The nanobody in this tutorial covers a surface made mostly of loops, with a little helix and strand at its edges, on a 4Fe-4S ferredoxin-type domain-containing protein from the Terrabacteria group. The patch mixes aromatic and aliphatic side chains with cysteines and small polar residues. All structures and binding outcomes here are computed rather than measured.

Target sequence: MSHNGLLINYGWCSGCHSCELACRNAHGIPLEQWGIKLTQVGPFKLSEEQTEWDYVPVPTSLCDLCADRVAEGRKPACVHNCLTQCIEYGPLDELMQSMAAKGKKVTVYLP

Starting nanobody: DVQLVESGGGLVQPGGSLRLSCAASESISSYHLMAWYRQGPGEQRELVAVIFNDGKTNYADSVKGRFTISRDNAKNMVYLLMSNLRPEDTAVYYCNRNHKLPWGQGTQVTVSS

The two are predicted to dock like this:
Amino acid sequence: MSHNGLLINYGWCSGCHSCELACRNAHGIPLEQWGIKLTQVGPFKLSEEQTEWDYVPVPTSLCDLCADRVAEGRKPACVHNCLTQCIEYGPLDELMQSMAAKGKKVTVYLP
Amino acid sequence: DVQLVESGGGLVQPGGSLRLSCAASESISSYHLMAWYRQGPGEQRELVAVIFNDGKTNYADSVKGRFTISRDNAKNMVYLLMSNLRPEDTAVYYCNRNHKLPWGQGTQVTVSS
């Protein structure tokens, strides 16, 4: 049976922190904790023409894939509120197909 | 390096409108998205509007219904039409591609009576 997870197309992430706030509001998470944490890779140069610089949303142990919202037929809060639409939710087999279509800078999380 | 030049800012009364422009020095047609950001005094830069290369758009809740992002790939231009402006919209506005390009100087928008 397939597990549900999150696809993070972090190559599209803008670093806006909307996922953190949406998750906190949906779960009542205290200000010093995160259900999903926006992390940063870089900036640093790979060459004269290329800089590595990404923001990567990373779920924490507090993430329950928004079980209550999903039970009501709604998307997880971080998925719904992502402005660049870089986060998807669903069964692993569907996420793997989406991952292949994205092509680069994508991860799948199974909390 | 691609250069981004923002323009169209100014002083406007509450309820007023402005149209911001962003000129890119290179073709933007291959970018998956372009976006407008803003930074108010003492605040972090925040994303306000996104336009994808297929024409779909997305907006921060604080500006939904008031701001419209558009792009003209033939002219390498991105626009932000701002209406029903509020004092809280006062900021320096920047365009970018999800922070991957060098930032331009921005254009100052000031909303005050």

Residues are numbered sequentially along each chain, without an antibody numbering scheme. Every substitution is in the binder, and each variant is built from, and compared with, the best design so far.

## Variant 1: His99Val

The binder's His99, in CDR3, rests against the target's Ser14, Trp53 and Tyr55. Could you check whether His99Val gives the target a stronger predicted partner?

Prediction: No, a weaker one. The variant has no reliable pose. In this setting, valine may be too short to replace the ring's contacts.

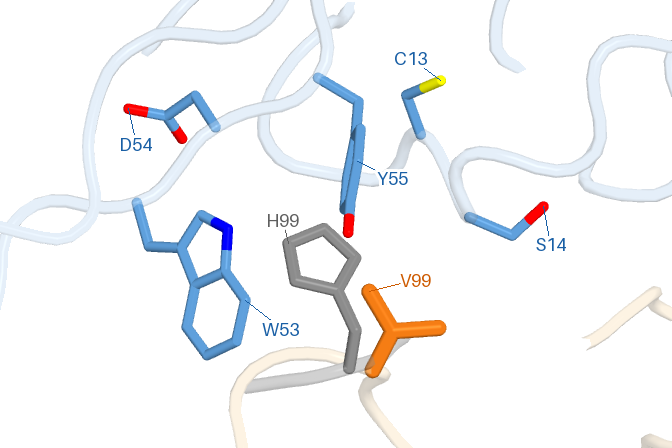
His99Val near target Ser14, Trp53 and Tyr55, with the old side chain gray, the new one orange and target residues blue. These views use one predicted model apiece and draw its polar contacts as dashes; a bond that most other predictions lack is treated as absent in the text.

## Variant 2: Asn58Gly

In CDR2, Asn58 lies against the target's Leu83 and hydrogen-bonds to its backbone. Claim: Asn58Gly improves predicted binding. Agree or disagree?

Prediction: Disagree; it binds worse. Its placement is uncertain, and glycine presumably gives up whatever grip the amide side chain provided.

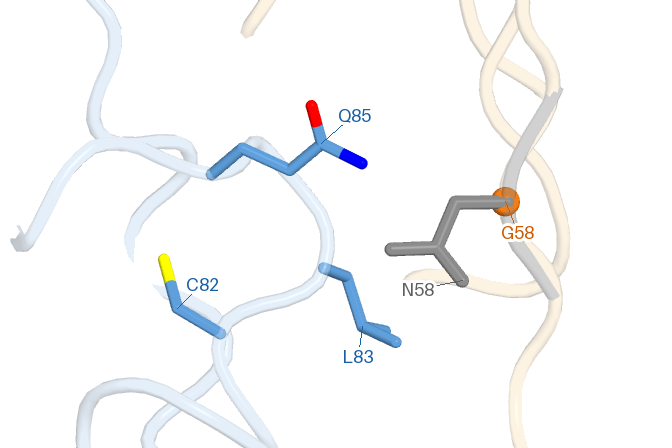
Asn58Gly, laid onto the earlier design's pose, near target Cys82, Leu83 and Gln85.

## Variant 3: His32Ser, Leu33Arg, Asn98Tyr

In CDR1, His32 touches the target's Trp12 and Leu33 its Thr84. In CDR3, Asn98 meets target Ser14 and hydrogen-bonds to the Gly11 backbone. Is modelled binding tighter or looser after His32Ser, Leu33Arg and Asn98Tyr?

Prediction: Much looser. No dependable pose emerges. Shrinking one side chain, charging another and enlarging a third could each cost something, and their effects cannot be separated.

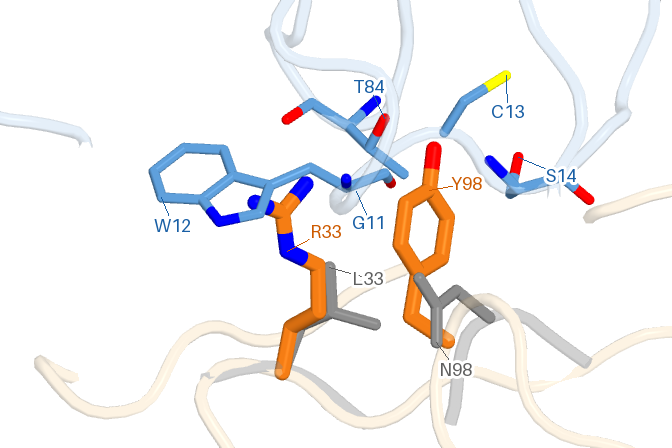
Asn98Tyr and Leu33Arg, laid onto the earlier design's pose, near target Gly11, Trp12, Ser14 and Thr84.

## Variant 4: His99Ile

His99Ile puts a branched hydrocarbon in place of the ring that meets target Ser14, Trp53 and Tyr55. What is the net effect on predicted binding?

Prediction: A net loss. The binding geometry is unresolved. Isoleucine is larger than valine, but may still imitate a flat, polar ring poorly here.

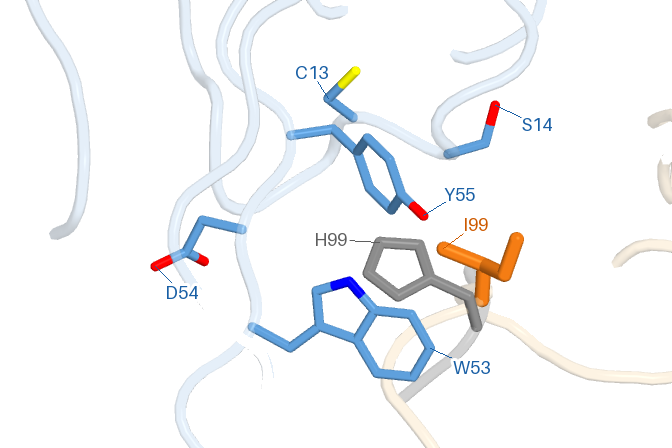
His99Ile near target Ser14, Trp53 and Tyr55.

## Variant 5: Asn98Lys

Asn98 contacts the target's Ser14 and the backbone of its Gly11. Would Asn98Lys be expected to make a stronger partner?

Prediction: No, an equivalent one, so the starting design stays. Lys98 keeps the Gly11 hydrogen bond but leaves Ser14, and His99 loses target Trp53. The binder's Lys100 gives up a salt bridge to target Asp54 while escaping the like charge of target Lys105. These changes may roughly cancel.

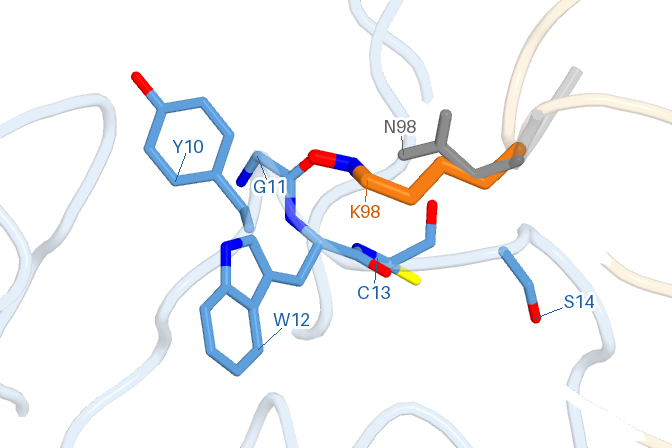
Asn98Lys near target Gly11, Trp12 and Ser14.

## Variant 6: His99Glu

His99Glu brings an acid to the spot where histidine touches target Ser14, Trp53 and Tyr55. Claim: this is a better binder in the model. Agree or disagree?

Prediction: Disagree; it binds worse. No pose can be trusted. A carboxylate may be costly to strip of water beside two aromatic rings.

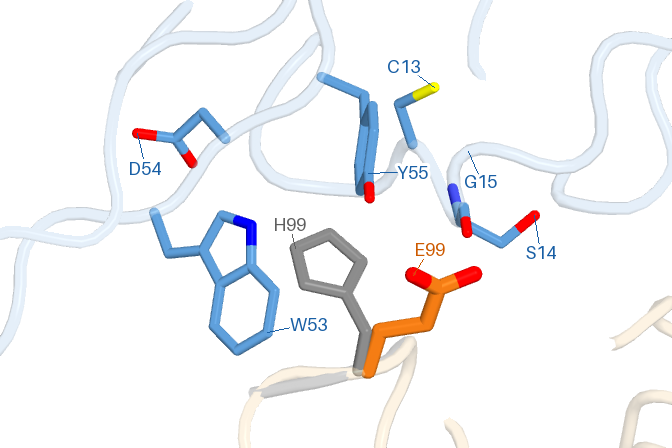
His99Glu, laid onto the earlier design's pose, near target Ser14, Trp53, Asp54 and Tyr55.

## Variant 7: His99Lys

His99Lys replaces the same ring, beside target Ser14, Trp53 and Tyr55, with a long, positive side chain. Do you expect tighter or looser binding?

Prediction: Looser, again without a settled pose. Since both charges and both hydrocarbons fall short, the starting design probably benefits from histidine's particular shape.

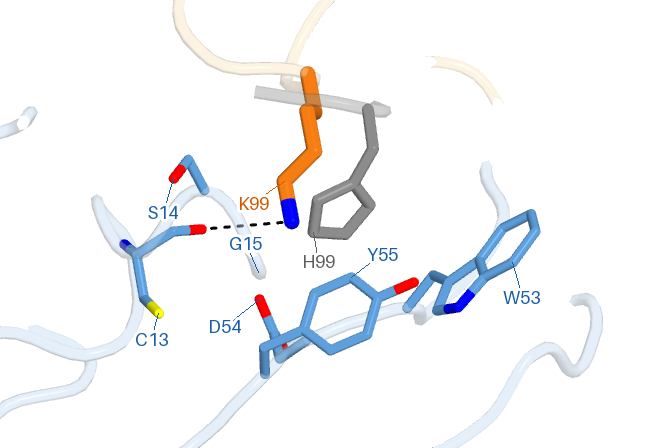
His99Lys near target Ser14, Trp53, Asp54 and Tyr55.

## Variant 8: Leu33Asp

The binder's Leu33 leans on the target's Thr84. What is the net effect of Leu33Asp on computed binding?

Prediction: A large net loss. The model cannot place this variant with confidence. Aspartate likely removes a nonpolar contact and pushes an unpaired charge against the target.

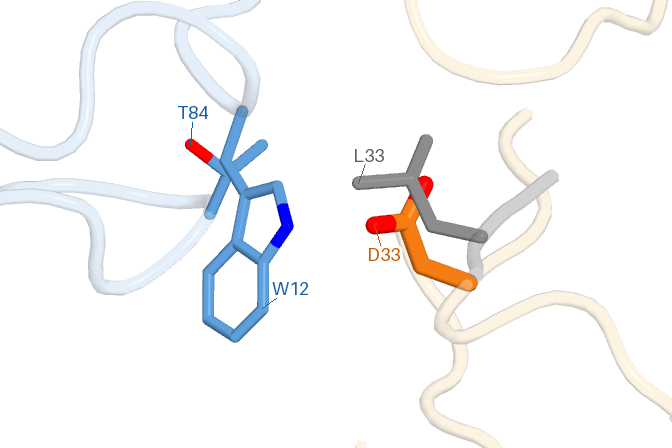
Leu33Asp near target Trp12 and Thr84.

## Variant 9: Leu33Gln

Leu33Gln offers target Thr84 a neutral amide in place of leucine. Can you tell whether it makes a stronger predicted partner?

Prediction: No, a weaker one. The pose is uncertain, though the setback is smaller than with aspartate. This suggests that polarity is unwelcome here, and negative charge more so.

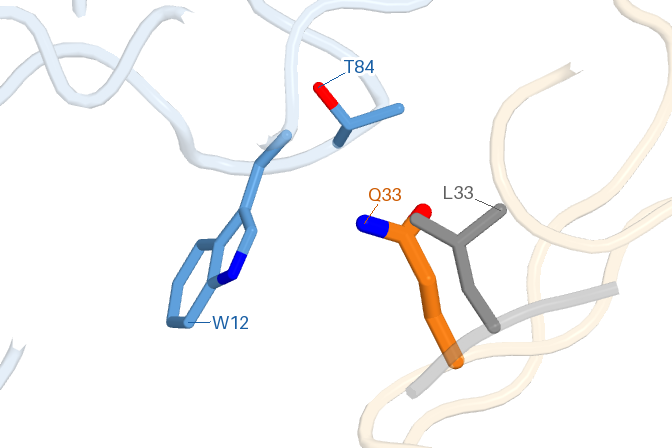
Leu33Gln near target Trp12 and Thr84.

## Variant 10: Asn58Asp

Asn58Asp keeps the shape of the residue that touches target Leu83 and bonds to its backbone, but adds a charge. Claim: predicted binding improves. Agree or disagree?

Prediction: Disagree; it binds far worse, with no convincing pose. If asparagine donates its hydrogen bond to a backbone carbonyl, aspartate would set oxygen against oxygen, which could explain why it costs more than glycine.

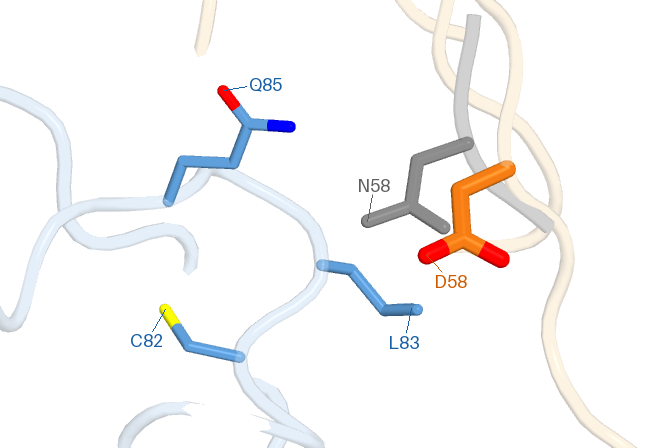
Asn58Asp near target Cys82, Leu83 and Gln85.

## Variant 11: His32Arg, Asn53Ser, His99Val

His32 touches target Trp12, the binder's Asn53 in CDR2 has no lasting contact, and His99 meets target Ser14, Trp53 and Tyr55. Is modelled binding tighter or looser after His32Arg, Asn53Ser and His99Val?

Prediction: Tighter, and all three substitutions carry forward. Arg32 stays on Trp12 and adds hydrogen bonds to the backbone of target Thr84 and Gln85. Ser53 makes no steady contact, while Val99 retains Ser14 and Tyr55. Leu33 gains Trp12, Asn98 leaves Ser14, and Lys100 moves clear of target Lys105.

Arginine's reach is a plausible explanation, but no variant isolates it. His99Val alone lowered predicted binding, so its effect evidently depends on the accompanying changes.

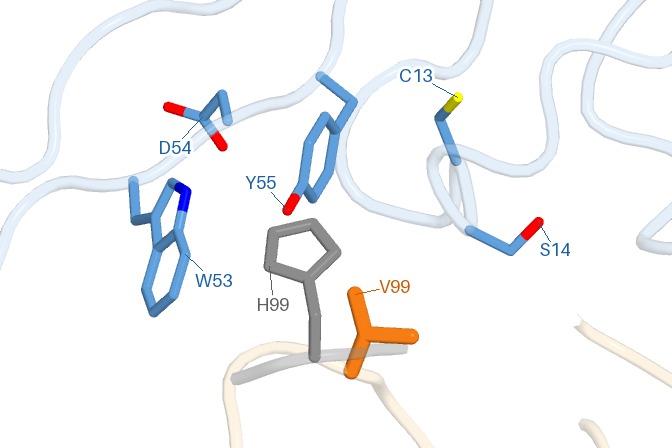
His99Val near target Ser14, Trp53 and Tyr55.

## Variant 12: Leu33Asn, Asn98Trp, Val99His

Leu33 now touches target Trp12 and Thr84, Asn98 bonds to the target's Gly11 backbone, and Val99 meets its Ser14 and Tyr55. What is the net predicted effect of Leu33Asn, Asn98Trp and Val99His?

Prediction: A large net loss. No reliable pose remains. A polar residue at 33 fits the earlier setbacks there, though tryptophan's bulk or the restored histidine could also contribute.

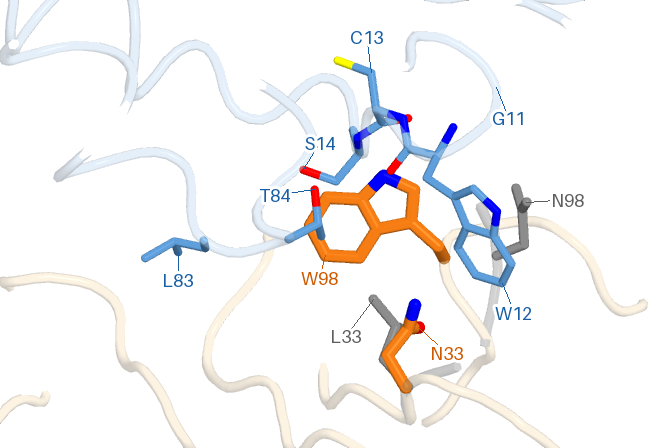
Asn98Trp and Leu33Asn, laid onto the earlier design's pose, near target Gly11, Trp12, Ser14 and Thr84.

## Variant 13: Asn98His

Asn98 holds the target through a hydrogen bond to the Gly11 backbone. Could you work out whether Asn98His gives a stronger predicted partner?

Prediction: Yes, a stronger one, and it becomes the best design so far. His98 hydrogen-bonds to the backbone of target Cys13 and Ser14 and lies against Ser14 and Tyr55. Val99 gains a backbone-to-backbone bond with Ser14. In the framework, Leu47 touches target Cys16 and Asp61 bonds to target His80.

Arg32 loses its Gln85 bond, Leu33 its Trp12 contact and Lys100 a bond to the Gly11 backbone. A ring that can both pack and hydrogen-bond seems to outweigh these losses.

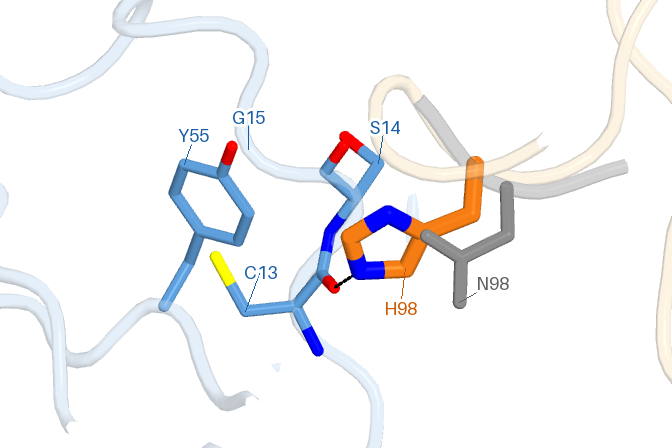
Asn98His, with the old binder laid onto the new pose, near target Cys13, Ser14 and Tyr55.

## Variant 14: Phe52Leu, Asn58Asp, Lys100Pro

In CDR2, Phe52 covers target Thr84 and Gln85, and Asn58 holds target Leu83. In CDR3, Lys100 lies along target Trp53 and Tyr55, bonding to the Trp53 backbone. Claim: Phe52Leu, Asn58Asp and Lys100Pro together improve predicted binding. Agree or disagree?

Prediction: Disagree; the variant binds far worse, and its pose is unresolved. Asn58Asp was damaging alone and may be enough, although losing a ring or constraining CDR3 with proline could add to the cost.

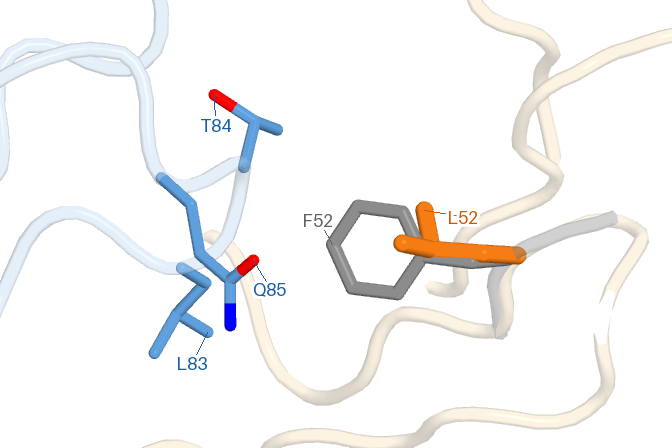
Phe52Leu, laid onto the earlier design's pose, near target Leu83, Thr84 and Gln85.

## Variant 15: Phe52Tyr

Phe52Tyr adds one hydroxyl to the ring resting on target Thr84 and Gln85. Tighter or looser binding in the model?

Prediction: Much looser. With no trustworthy pose, the cause is unclear, but the hydroxyl may lack room or a hydrogen-bond partner.

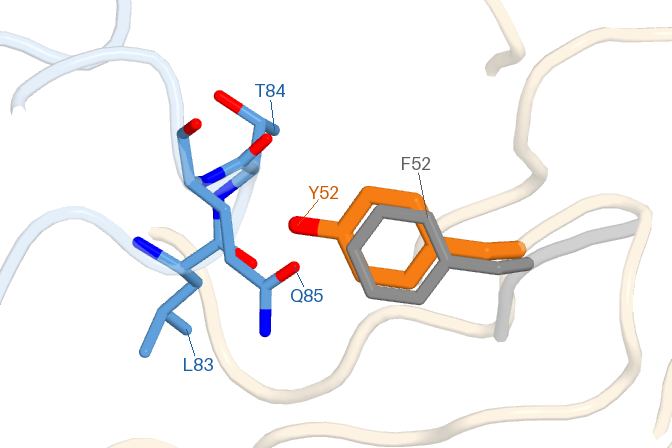
Phe52Tyr, laid onto the earlier design's pose, near target Leu83, Thr84 and Gln85.

## Variant 16: Arg32Glu

The binder's Arg32 lies against the target's Trp12. What net effect does the charge reversal Arg32Glu have on predicted binding?

Prediction: A large net loss, with no secure placement. An electron-rich tryptophan ring generally suits arginine or histidine better than a carboxylate, which may be the reason.

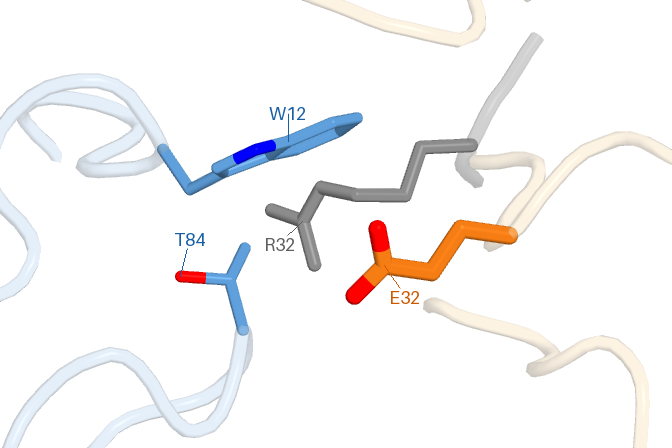
Arg32Glu near target Trp12 and Thr84.

## Variant 17: Leu33Phe

Leu33 at this stage contacts only the target's Thr84. Would you expect Leu33Phe to give the target a stronger partner?

Prediction: Yes, a stronger one, and the substitution is kept. Phe33 spans target Thr84 and Ser14, while Asp61 also settles against target His80. The broader nonpolar ring probably fills space between the two target loops, consistent with the poor showing of polar residues here.

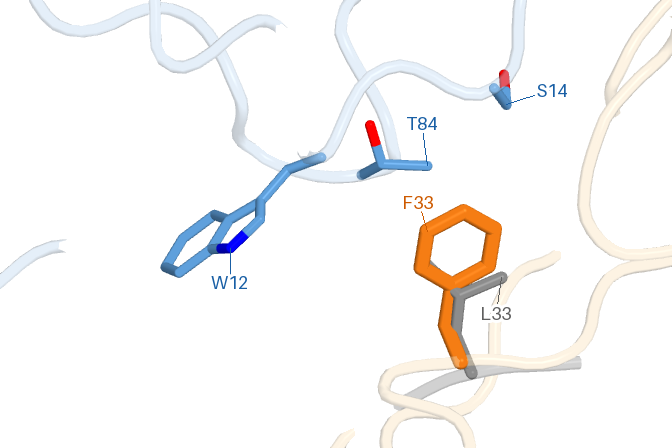
Leu33Phe near target Trp12, Ser14 and Thr84.

## Variant 18: His98Tyr

His98 bonds to the backbone of target Cys13 and Ser14 and touches Ser14 and Tyr55. Claim: His98Tyr is a better predicted binder. Agree or disagree?

Prediction: Disagree; it is about equal, so histidine stays. Tyr98 bonds to the target's Gly11 backbone and rests on its Trp12, Cys13 and Ser14. Val99 gains packing against Ser14, while Phe33 loses Ser14 and Lys100 loses Tyr55. Apparently one set of contacts is traded for another of similar worth.

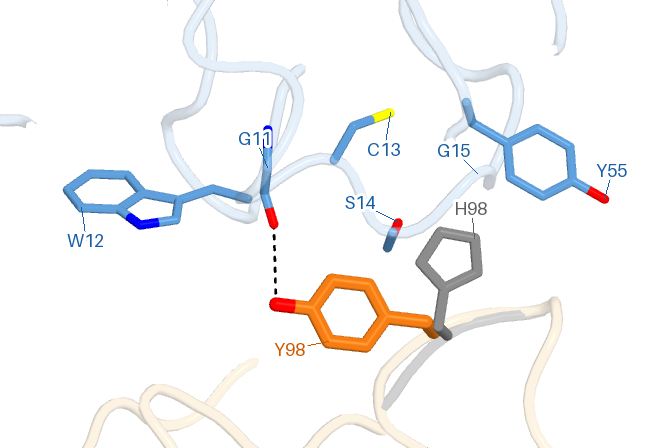
His98Tyr near target Gly11, Trp12, Cys13 and Ser14.

## Variant 19: Val50Tyr, Arg97Pro, His98Ser

Val50 in CDR2 touches target Leu83. In CDR3, Arg97 just grazes target Ser14, and His98 engages target Cys13, Ser14 and Tyr55. Is computed binding tighter or looser after Val50Tyr, Arg97Pro and His98Ser?

Prediction: Much looser. The nanobody adopts a different pose, with Tyr50 on target Trp12 and Thr84 and neither Pro97 nor Ser98 in lasting contact. Added bulk, a constrained backbone and the loss of histidine's bonds could all play a part.

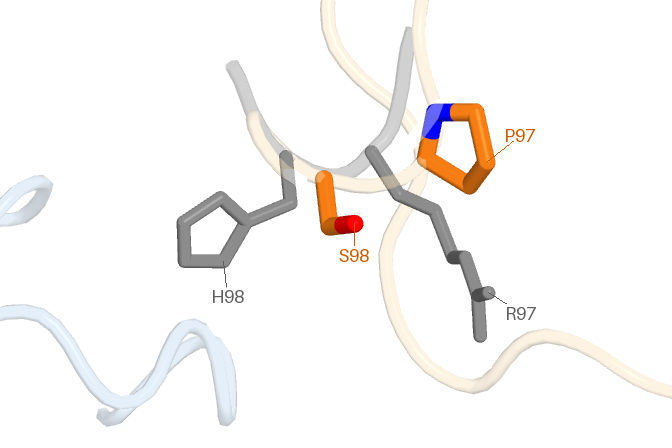
His98Ser and Arg97Pro, with the old binder laid onto the new pose and no target residue close enough to draw.

## What the predictions favor

The best design overall is variant 17, carrying His32Arg, Leu33Phe, Asn53Ser, Asn98His and His99Val. It is predicted to bind far better than the starting nanobody, and its interface is modelled with confidence.

Final nanobody: DVQLVESGGGLVQPGGSLRLSCAASESISSYRFMAWYRQGPGEQRELVAVIFSDGKTNYADSVKGRFTISRDNAKNMVYLLMSNLRPEDTAVYYCNRHVKLPWGQGTQVTVSS

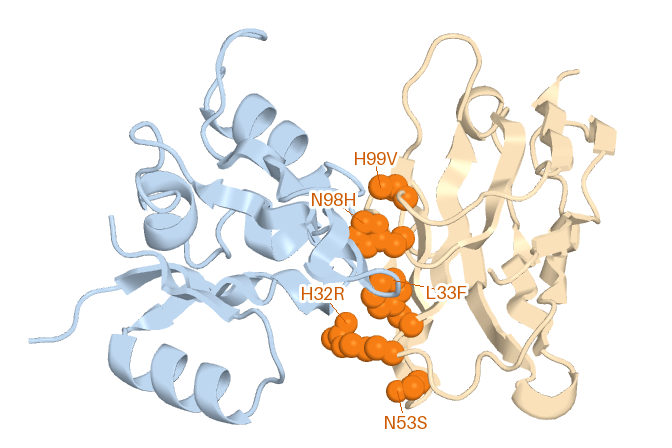
The whole final complex, with the target pale blue, the binder pale orange and side chains that differ from the start as orange spheres.

Around the target's Leu83, Thr84 and Gln85, the predictions favor nonpolar cover combined with backbone hydrogen bonds. The binder's Phe33 bridges Thr84 and Ser14, Phe52 covers Thr84 and Gln85, and Asn58 offers a neutral amide to Leu83. Arg32 lies on target Trp12 and bonds to the Thr84 backbone. Leu47 and Val50 also pack against Leu83, and Asp61 meets target His80, though none of these three was varied alone.

Along the target's Cys13, Ser14 and Tyr55, they favor a hydrogen-bonding ring at binder position 98, either histidine or tyrosine. Position 99 depends on context: histidine suits the starting design, while valine serves alongside Arg32 and Ser53. Lys100 completes this edge against target Trp53 and Tyr55.

The models argue against acids at binder positions 32, 33, 58 and 99, glutamine at 33, glycine at 58, lysine or isoleucine at 99 in the starting design, and even one extra hydroxyl on Phe52.